# An antibody Fv against a plasmid stabilization protein

## The starting design and its site

The starting design was an antibody Fv modelled against a plasmid stabilization protein from unclassified Elusimicrobiota. Every structure and binding outcome here was predicted by computer, and none was measured.

Target: MPSRGLFFSPRSRRDLKALSRRDQEAILSDIESLASGAGLPAPPKVRKLKNVPNLHRLRTGDYRTIFRLTPGGIFILRVVPRKEFERALSRLWT

Starting design: VH: DVHLQESGPGLVKPSQSLSLTCYVTGYSITSAAPWTWIRQFPGNKLEWMGYIFFDGYTEYNPSLKNRISITRDTSKNQFFLKLNSVTAEDTASYYCAALVFTSRGNIYYWGQGTTLTVSS VL: QIVLTQSPAIMSASPGEKVTLTCSASSTILKSFLYWYQQKPGSSPKLWIYSASNLASGVPARFSGSGSGTSYSLTISSLEAEDGASYFCHQSFDYPATFGGGTKLEIK

Modelled complex:
Amino acid sequence: MPSRGLFFSPRSRRDLKALSRRDQEAILSDIESLASGAGLPAPPKVRKLKNVPNLHRLRTGDYRTIFRLTPGGIFILRVVPRKEFERALSRLWT
Amino acid sequence: DVHLQESGPGLVKPSQSLSLTCYVTGYSITSAAPWTWIRQFPGNKLEWMGYIFFDGYTEYNPSLKNRISITRDTSKNQFFLKLNSVTAEDTASYYCAALVFTSRGNIYYWGQGTTLTVSS
Amino acid sequence: QIVLTQSPAIMSASPGEKVTLTCSASSTILKSFLYWYQQKPGSSPKLWIYSASNLASGVPARFSGSGSGTSYSLTISSLEAEDGASYFCHQSFDYPATFGGGTKLEIK
């Protein structure tokens, strides 16, 4: 089966570049699995965010990847430490 | 299917600006894609120049940052390249392209290309 | 910036031979963002392989792609005369997006 489309936003690419190679590799491995799967992993690995249409977060250790799921693909919006998650989420609108 | 077609002047004098248009059909340029310009030099070397993202954000190759501008007109479903202060080294075939999500995966569509020569 | 290295620049092979072209990346790429293009003289590049291993529409089954991380390859299981072309790898994972220098495959 073909994989889903996968885009990294400009900000998510900057987010990833700031991380260690080990953390980048772990996060990128999880993201690739999202794109190749028939469905999303169950909580707590992936959780749909409340009160925001089509927005999800992926857990990789202490990191959270914020992504949007559309019929056309997966848009990676941010990759942040867990403790920055709420700040990052609130700033997506600005 | 997505179709892209370049249009431009063919010949530009040194120190002037080149301007190219990409005509897009079969897909909206406001759809999630990087709407991209790529060029190929004599000798076949390919260079990614930059894109305008579906939300209007632009990113340019650092080698061109001070000379390049990519814009769009969403009502005409077109996007544009402007490259300032051209020299003979800017002689190349210019392509517009986009990475488009499909049910069959990520597919990179290319235009047919247009050759642009910088000469006195 | 991720450098893609394709070597050698020119390769010769005879019809019926198995041919493997390589693309080496200076840092890790997600395979979903690794592409191969075929280009014949006088024509634009054509998408040949996407997501490292998926054949584009109309590409003969003798072609295959493989690899992950920093090492990718394009294989032709039994070379045909029409396969003579330049082949470029391309990544759009890390910007600026980059292309390999290409391998020109000459048919003997």
């Amino acid at each position: 089966m073909p994989s889903r489309g996968l885009f990294f936003s400009p900000r998510s690419r900057r987010d990833l570049k700031a991380l260690s190679r080990r953390d980048q590799e772990a996060i990128l491995s999880d993201i690739e699995s999202l794109a190749s799967g028939a469905g999303l992993p169950a909580p707590p690995k992936v959780r749909k965010l409340k009160n925001v249409p089509n927005l999800h977060r992926l857990r990789t250790g202490d990191y959270r990847t914020i992504f949007r799921l559309t019929p056309g693909g997966i848009f990676i919006l941010r990759v942040v430490p867990r403790k920055e998650f709420e700040r990052a989420l609130s700033r997506l609108w600005t | 299917d997505v179709h892209l077609q370049e249009s431009g002047p063919g010949l530009v004098k040194p120190s002037q600006s080149l301007s190219l248009t990409c005509y897009v059909t079969g897909y909206s340029i406001t759809s999630a894609a990087p709407w991209t310009w790529i060029r190929q030099f004599p000798g076949n070397k390919l260079e990614w120049m930059g894109y305008i993202f579906f939300d209007g954000y632009t990113e340019y190759n650092p080698s061109l940052k001070n000379r390049i501008s990519i814009t769009r007109d969403t009502s005409k479903n077109q996007f544009f390249l402007k490259l300032n202060s051209v020299t003979a080294e800017d002689t190349a075939s210019y392509y517009c392209a986009a990475l488009v999500f499909t049910s069959r995966g990520n597919i990179y569509y290319w235009g047919q290309g247009t050759t642009l020569t910088v000469s006195s | 910036q991720i450098v893609l290295t394709q070597s050698p620049a020119i390769m010769s092979a005879s019809p019926g031979e198995k041919v493997t072209l390589t693309c080496s990346a200076s840092s890790t790429i997600l395979k979903s963002f690794l592409y191969w293009y075929q280009q014949k003289p006088g024509s634009s590049p054509k998408l040949w392989i996407y997501s490292a291993s998926n054949l584009a529409s109309g590409v003969p089954a003798r072609f295959s792609g493989s690899g992950s991380g920093t090492s990718y390859s394009l294989t032709i299981s039994s070379l045909e005369a029409e396969d003579g072309a330049s082949y470029f790898c391309h990544q759009s994972f890390d910007y600026p997006a980059t292309f390999g220098g290409g391998t020109k495959l000459e048919i003997k």

Numbering is sequential along each chain. Binder residues carry the prefix VH or VL, and residues without one belong to the target.

The Fv sat across the target's G5–F8 strand, with neighbouring F75 on one side and helical L28 and E32 on the other. VH F101 covered G5, F7, G72, G73 and F75, helped by VH P34 at F7 and by VH A32 and VH F54 at F75. VH N106 lay against G5 and hydrogen-bonded to the L6 backbone. VL L30, VL F33 and VL F93 gathered around F8. On the helix after the strand, VH F53 and VH Y57 met P10, while VH Y51, VH E59 and VL Y95 surrounded R13.

## CDR-H3 and CDR-L1 at the target's N-terminus

Relative to the starting design, VH R104→V with VL F33→Y was predicted to weaken the association. The arginine had only grazed P2, whereas the phenylalanine had rested on L6, F7 and F8. A hydroxyl may be costly to bury there, but the mutant could not be placed reliably and either mutation could have been responsible.

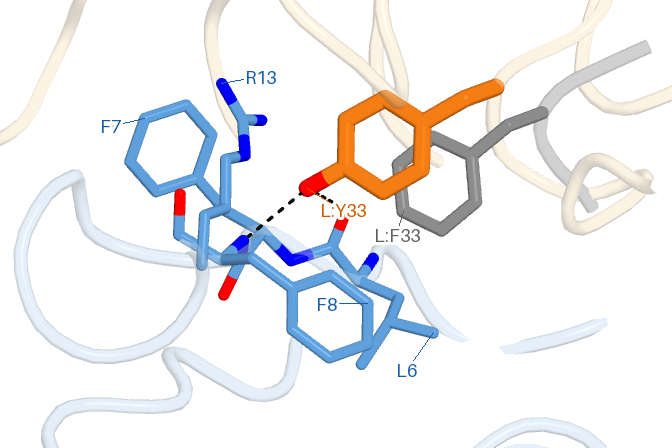
VL F33→Y, with the old side chain gray, the new one orange, and target L6, F7, F8 and R13 blue. The close-ups each come from a single predicted structure, whose polar contacts are dashed; the text counts only contacts that most of the models share.

For VH S103→P with VL I29→V, the predicted outcome was a gain of affinity. The serine had brushed P2, and the proline lightly touched S3, R4, P71 and G72. VL position 29 had no lasting target contact in either form. Proline restricts the backbone and may have steadied CDR-H3, though its effect was not isolated. Both mutations were carried forward into the working design, the best sequence so far.

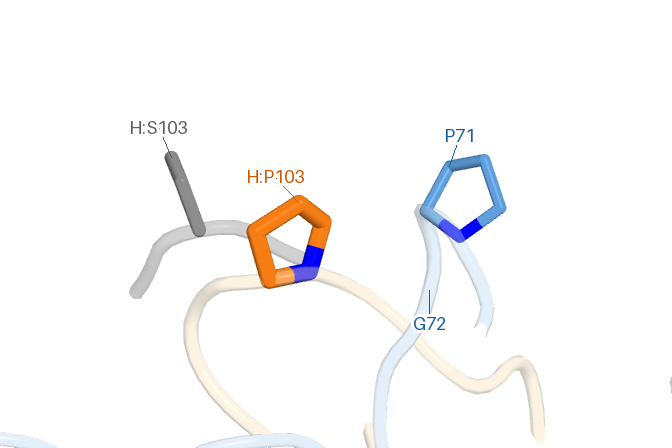
VH S103→P beside target P71 and G72.

## CDR-H2 and CDR-L3 around F7, P10 and R13

With VH F53→D and VL N54→K, predicted binding deteriorated sharply versus the working design. The phenylalanine had spanned F7, P10 and F75, and the asparagine had lain against P2. Both neutral contacts were exchanged for charged side chains, but no dependable pose emerged to show which exchange mattered.

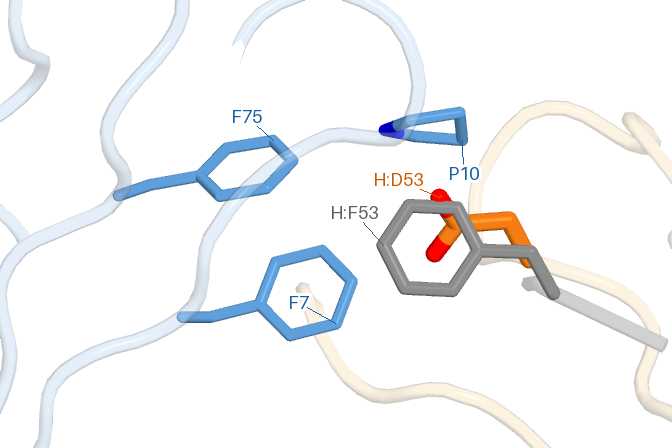
VH F53→D with target F7, P10 and F75.

Relative to the working design, VH F53→Y with VL Y95→W was predicted to weaken the association greatly. Both positions stayed aromatic, but one added a hydroxyl near F7, P10 and F75, and the other enlarged the ring that had leaned on R13. Crowding was a possible cause, although the mutant's placement was uncertain.

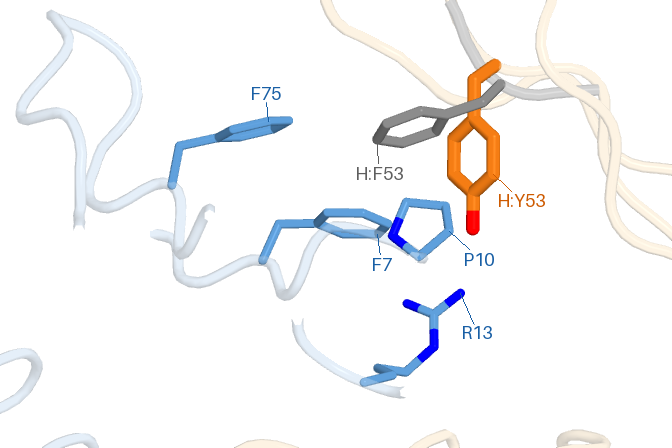
VH F53→Y laid onto the earlier design's pose, with target F7, P10, R13 and F75.

For VH F53→N with VH T102→G, the predicted outcome was a large loss of affinity. A small amide replaced the ring over F7, P10 and F75. The threonine had made a main-chain hydrogen bond with G5, which glycine could also form, though its flexibility might have loosened the loop. There was no trustworthy pose to test that idea.

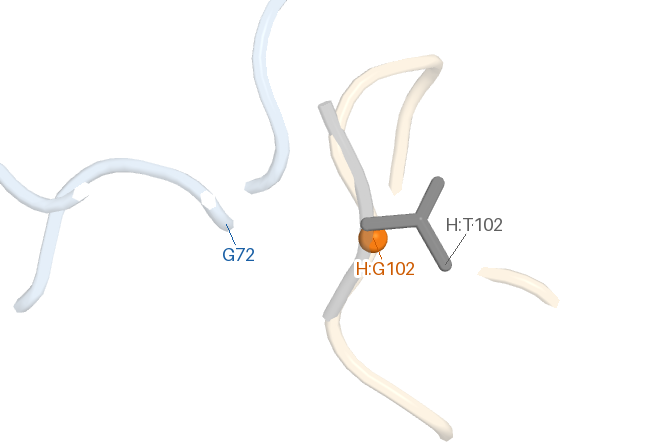
VH T102→G beside target G72.

With VH F53→L and VL Y95→D, modelled binding fell far below that of the working design. Leucine kept F7 and F75 but lost P10, aspartate replaced the packing against R13 with a salt bridge, and VH N106 gained contact with G5. Since VH E59 already paired with R13, a second acid may have been a poor trade for the tyrosine ring.

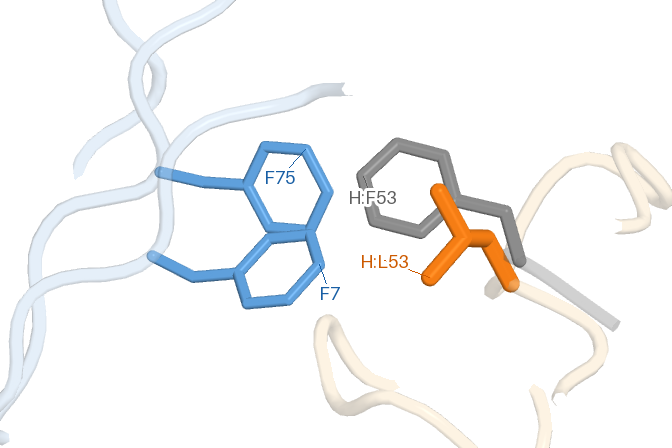
VH F53→L with target F7 and F75, the old binder laid onto the new pose.

## The loops along the strand and its flanking helices

Relative to the working design, VH F101→I with VH G105→N greatly weakened the computed association. The phenylalanine had covered F7 and F75, and the glycine had bonded backbone to backbone with S3. A branched side chain might fit those rings poorly, and asparagine might obstruct the close approach to S3, but the complex was too uncertain to tell.

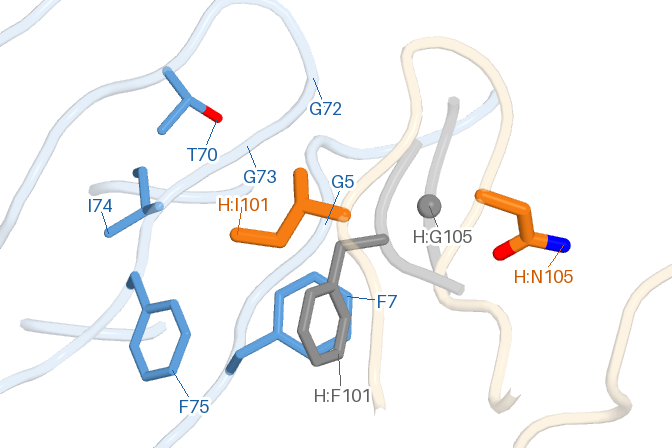
VH F101→I and VH G105→N with target G5, F7, F75 and the T70–I74 stretch.

For VH Y57→R with VL Y95→W, the prediction was a steep loss of affinity. The tyrosines had rested on P10 and R13 respectively, and the mutant had no well-defined pose. A new positive charge near R13 could have been unfavorable. This was also the second large loss involving VL W95, though both came with another mutation.

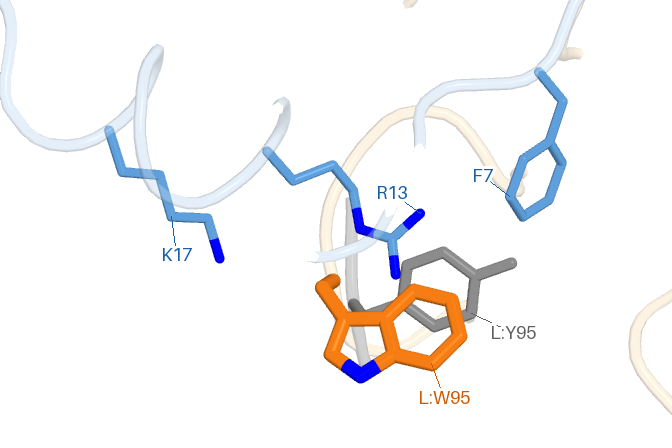
VL Y95→W laid onto the earlier design's pose, with target F7, R13 and K17.

With VH P103→S and VL S32→T, predicted binding deteriorated markedly. The restored serine grazed only S3, and the threonine kept a light touch on E32 while leaving S3 and L6. VL T28 gained a hydrogen bond to R21, but VH F54 lost F75, and both VL L30 and VL K31 lost E32. These scattered changes suggested that lightly contacting residues helped seat the Fv.

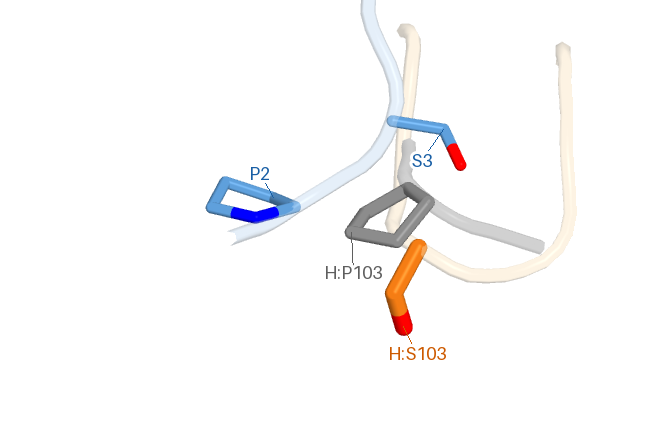
VH P103→S with target P2 and S3, the old binder laid onto the new pose.

Relative to the working design, VH G105→K with VL F93→D was predicted to weaken the association severely. Lysine added bulk where glycine had bonded to the S3 backbone, and aspartate replaced a ring lying on F8 and L28. That nonpolar patch probably suited a carboxylate poorly, but the new contacts could not be established.

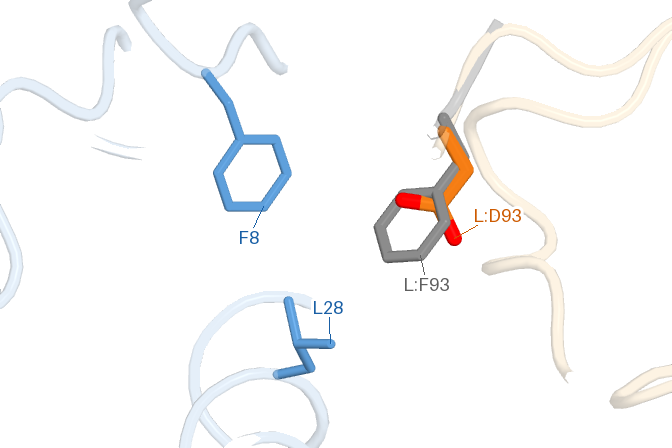
VL F93→D laid onto the earlier design's pose, with target F8 and L28.

For VH Y51→L with VL Y95→E, the computed outcome was a large drop in affinity. R13 lost its hydrogen bond from the first tyrosine and its packing against the second. Leucine found no stable contact, and glutamate only skimmed K17. The Fv shifted, losing the VH T102 bond to G5 and the VL L30 contacts with F8 and E32. New contacts from VH N106 to G5, VL S32 to E32 and VL F33 to R13 apparently did not compensate.

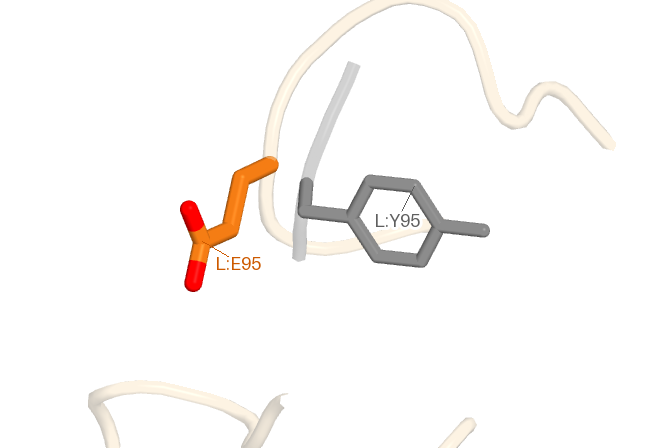
VL Y95→E, the old binder laid onto the new pose, with no target residue near enough to draw.

With VH Y57→W and VL S32→V, modelled binding was far poorer than in the working design. The tyrosine had met P10, and the serine had sat lightly against S3, L6 and E32. Both replacements were bulkier and may have lacked room, but no reliable geometry supported an explanation.

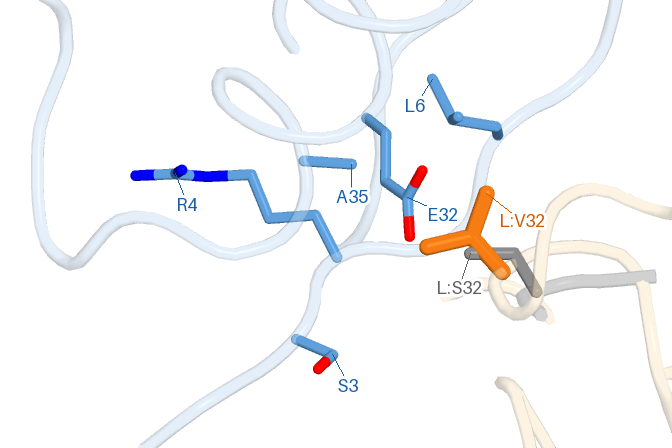
VL S32→V with target S3, R4, L6, E32 and A35.

## The P2–S3 edge and the F7–F75 patch

Relative to the working design, VH R104→H with VL S51→L weakened the predicted association. Histidine settled against P2, where arginine had only brushed P2 and S3. Leucine just reached S3 from a position with no steady contact before, and VH N106 gained G5. These added contacts did not explain the loss.

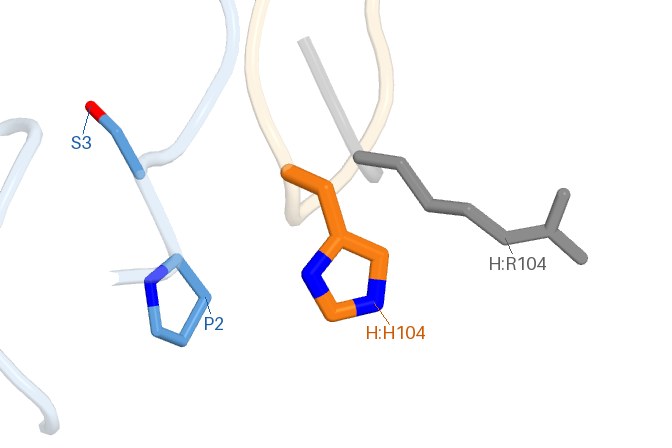
VH R104→H beside target P2 and S3.

For VH P34→L with VH F53→L, the predicted outcome was a gain of affinity. Both leucines lay against F7, so VH position 34 kept its partner while VH position 53 gave up P10 and F75. The same VH F53→L had been part of a large loss alongside VL Y95→D, suggesting that the aspartate had done the damage, that VH L34 compensated here, or both. The two leucines entered the working design.

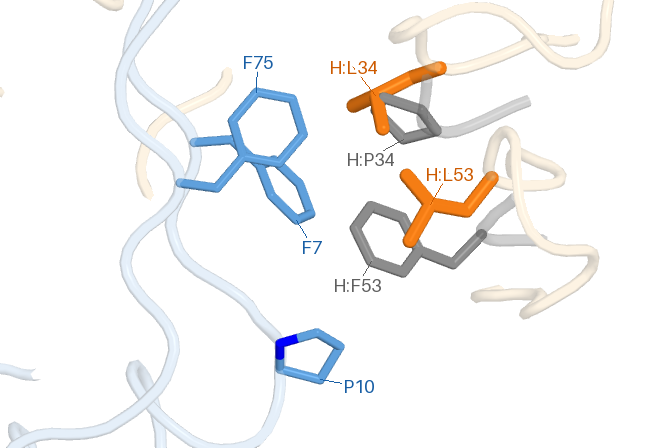
VH F53→L and VH P34→L with target F7, P10 and F75.

With VH F101→L and VL S32→P, predicted binding held about steady versus the new working design. Leucine retained F7 and F75 and added G5, while proline grazed E32 as serine had. A nonaromatic side chain therefore seemed able to cover this patch. Neither mutation was kept.

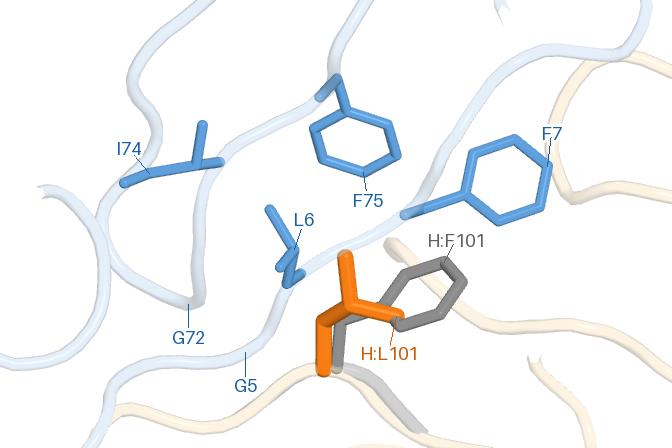
VH F101→L with target G5, L6, F7, G72, I74 and F75.

Relative to the working design, VH L53→D with VH R104→Y was predicted to strengthen the association. Aspartate made no steady target contact, and VH F54 picked up the F7 contact that leucine had left. Tyrosine brushed P2 and S3, as arginine had, and also reached R4. Removing a positive charge near R4 may have helped, but valine and histidine at VH position 104 had both appeared in poorer mutants. VH D53 had also featured in a large loss, so the accompanying residues seemed to matter. Both mutations were kept.

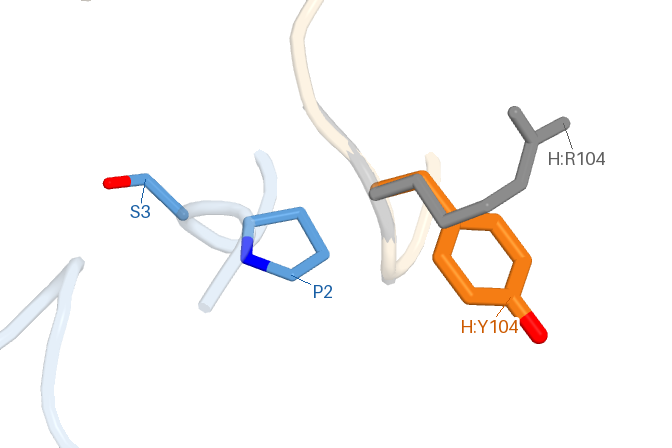
VH R104→Y beside target P2 and S3.

## The interface as a whole

The best design combined VH P34→L, VH F53→D, VH S103→P, VH R104→Y and VL I29→V. It was predicted to bind far better than the starting design, and its interface was modelled with confidence.

Final design: VH: DVHLQESGPGLVKPSQSLSLTCYVTGYSITSAALWTWIRQFPGNKLEWMGYIDFDGYTEYNPSLKNRISITRDTSKNQFFLKLNSVTAEDTASYYCAALVFTPYGNIYYWGQGTTLTVSS VL: QIVLTQSPAIMSASPGEKVTLTCSASSTVLKSFLYWYQQKPGSSPKLWIYSASNLASGVPARFSGSGSGTSYSLTISSLEAEDGASYFCHQSFDYPATFGGGTKLEIK

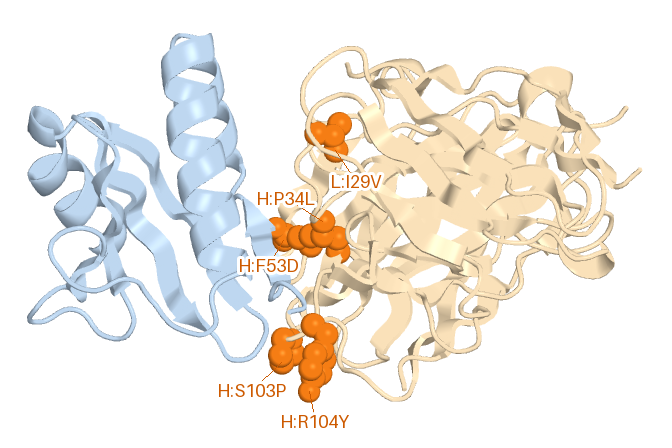
The whole final complex, with the target pale blue, the binder pale orange, and side chains that differ from the start as orange spheres.

The predictions favored nonpolar cover on both faces of the target's N-terminal strand. VH F54 and VH F101 covered F7 and F75, with VH A32 beside F75. VL L30, VL F33 and VL F93 enclosed F8 and between them reached L6 and L28. Leucine was tolerated at VH position 101, whereas mutants with isoleucine there, VL Y33 or VL D93 fared worse. VH position 53 needed no ring once VH L34 was present.

They also favored hydrogen bonds to the target's main chain, from VH T102 to G5 and G72, VH G105 to S3 and VH N106 to L6, with proline at VH position 103. On the helices, the preferred arrangement kept VH Y57 on P10 and gave R13 a hydrogen bond from VH Y51, a salt bridge from VH E59 and the ring of VL Y95. VL D94 paired with K17, and VL K31 made a backbone hydrogen bond to E32.

Because mutations always came in pairs, each warning remained an inference. The predictions argued against replacing the tyrosines around P10 and R13, even with acids offering a complementary charge, and against adding a side chain at VH G105 or removing one at VH T102.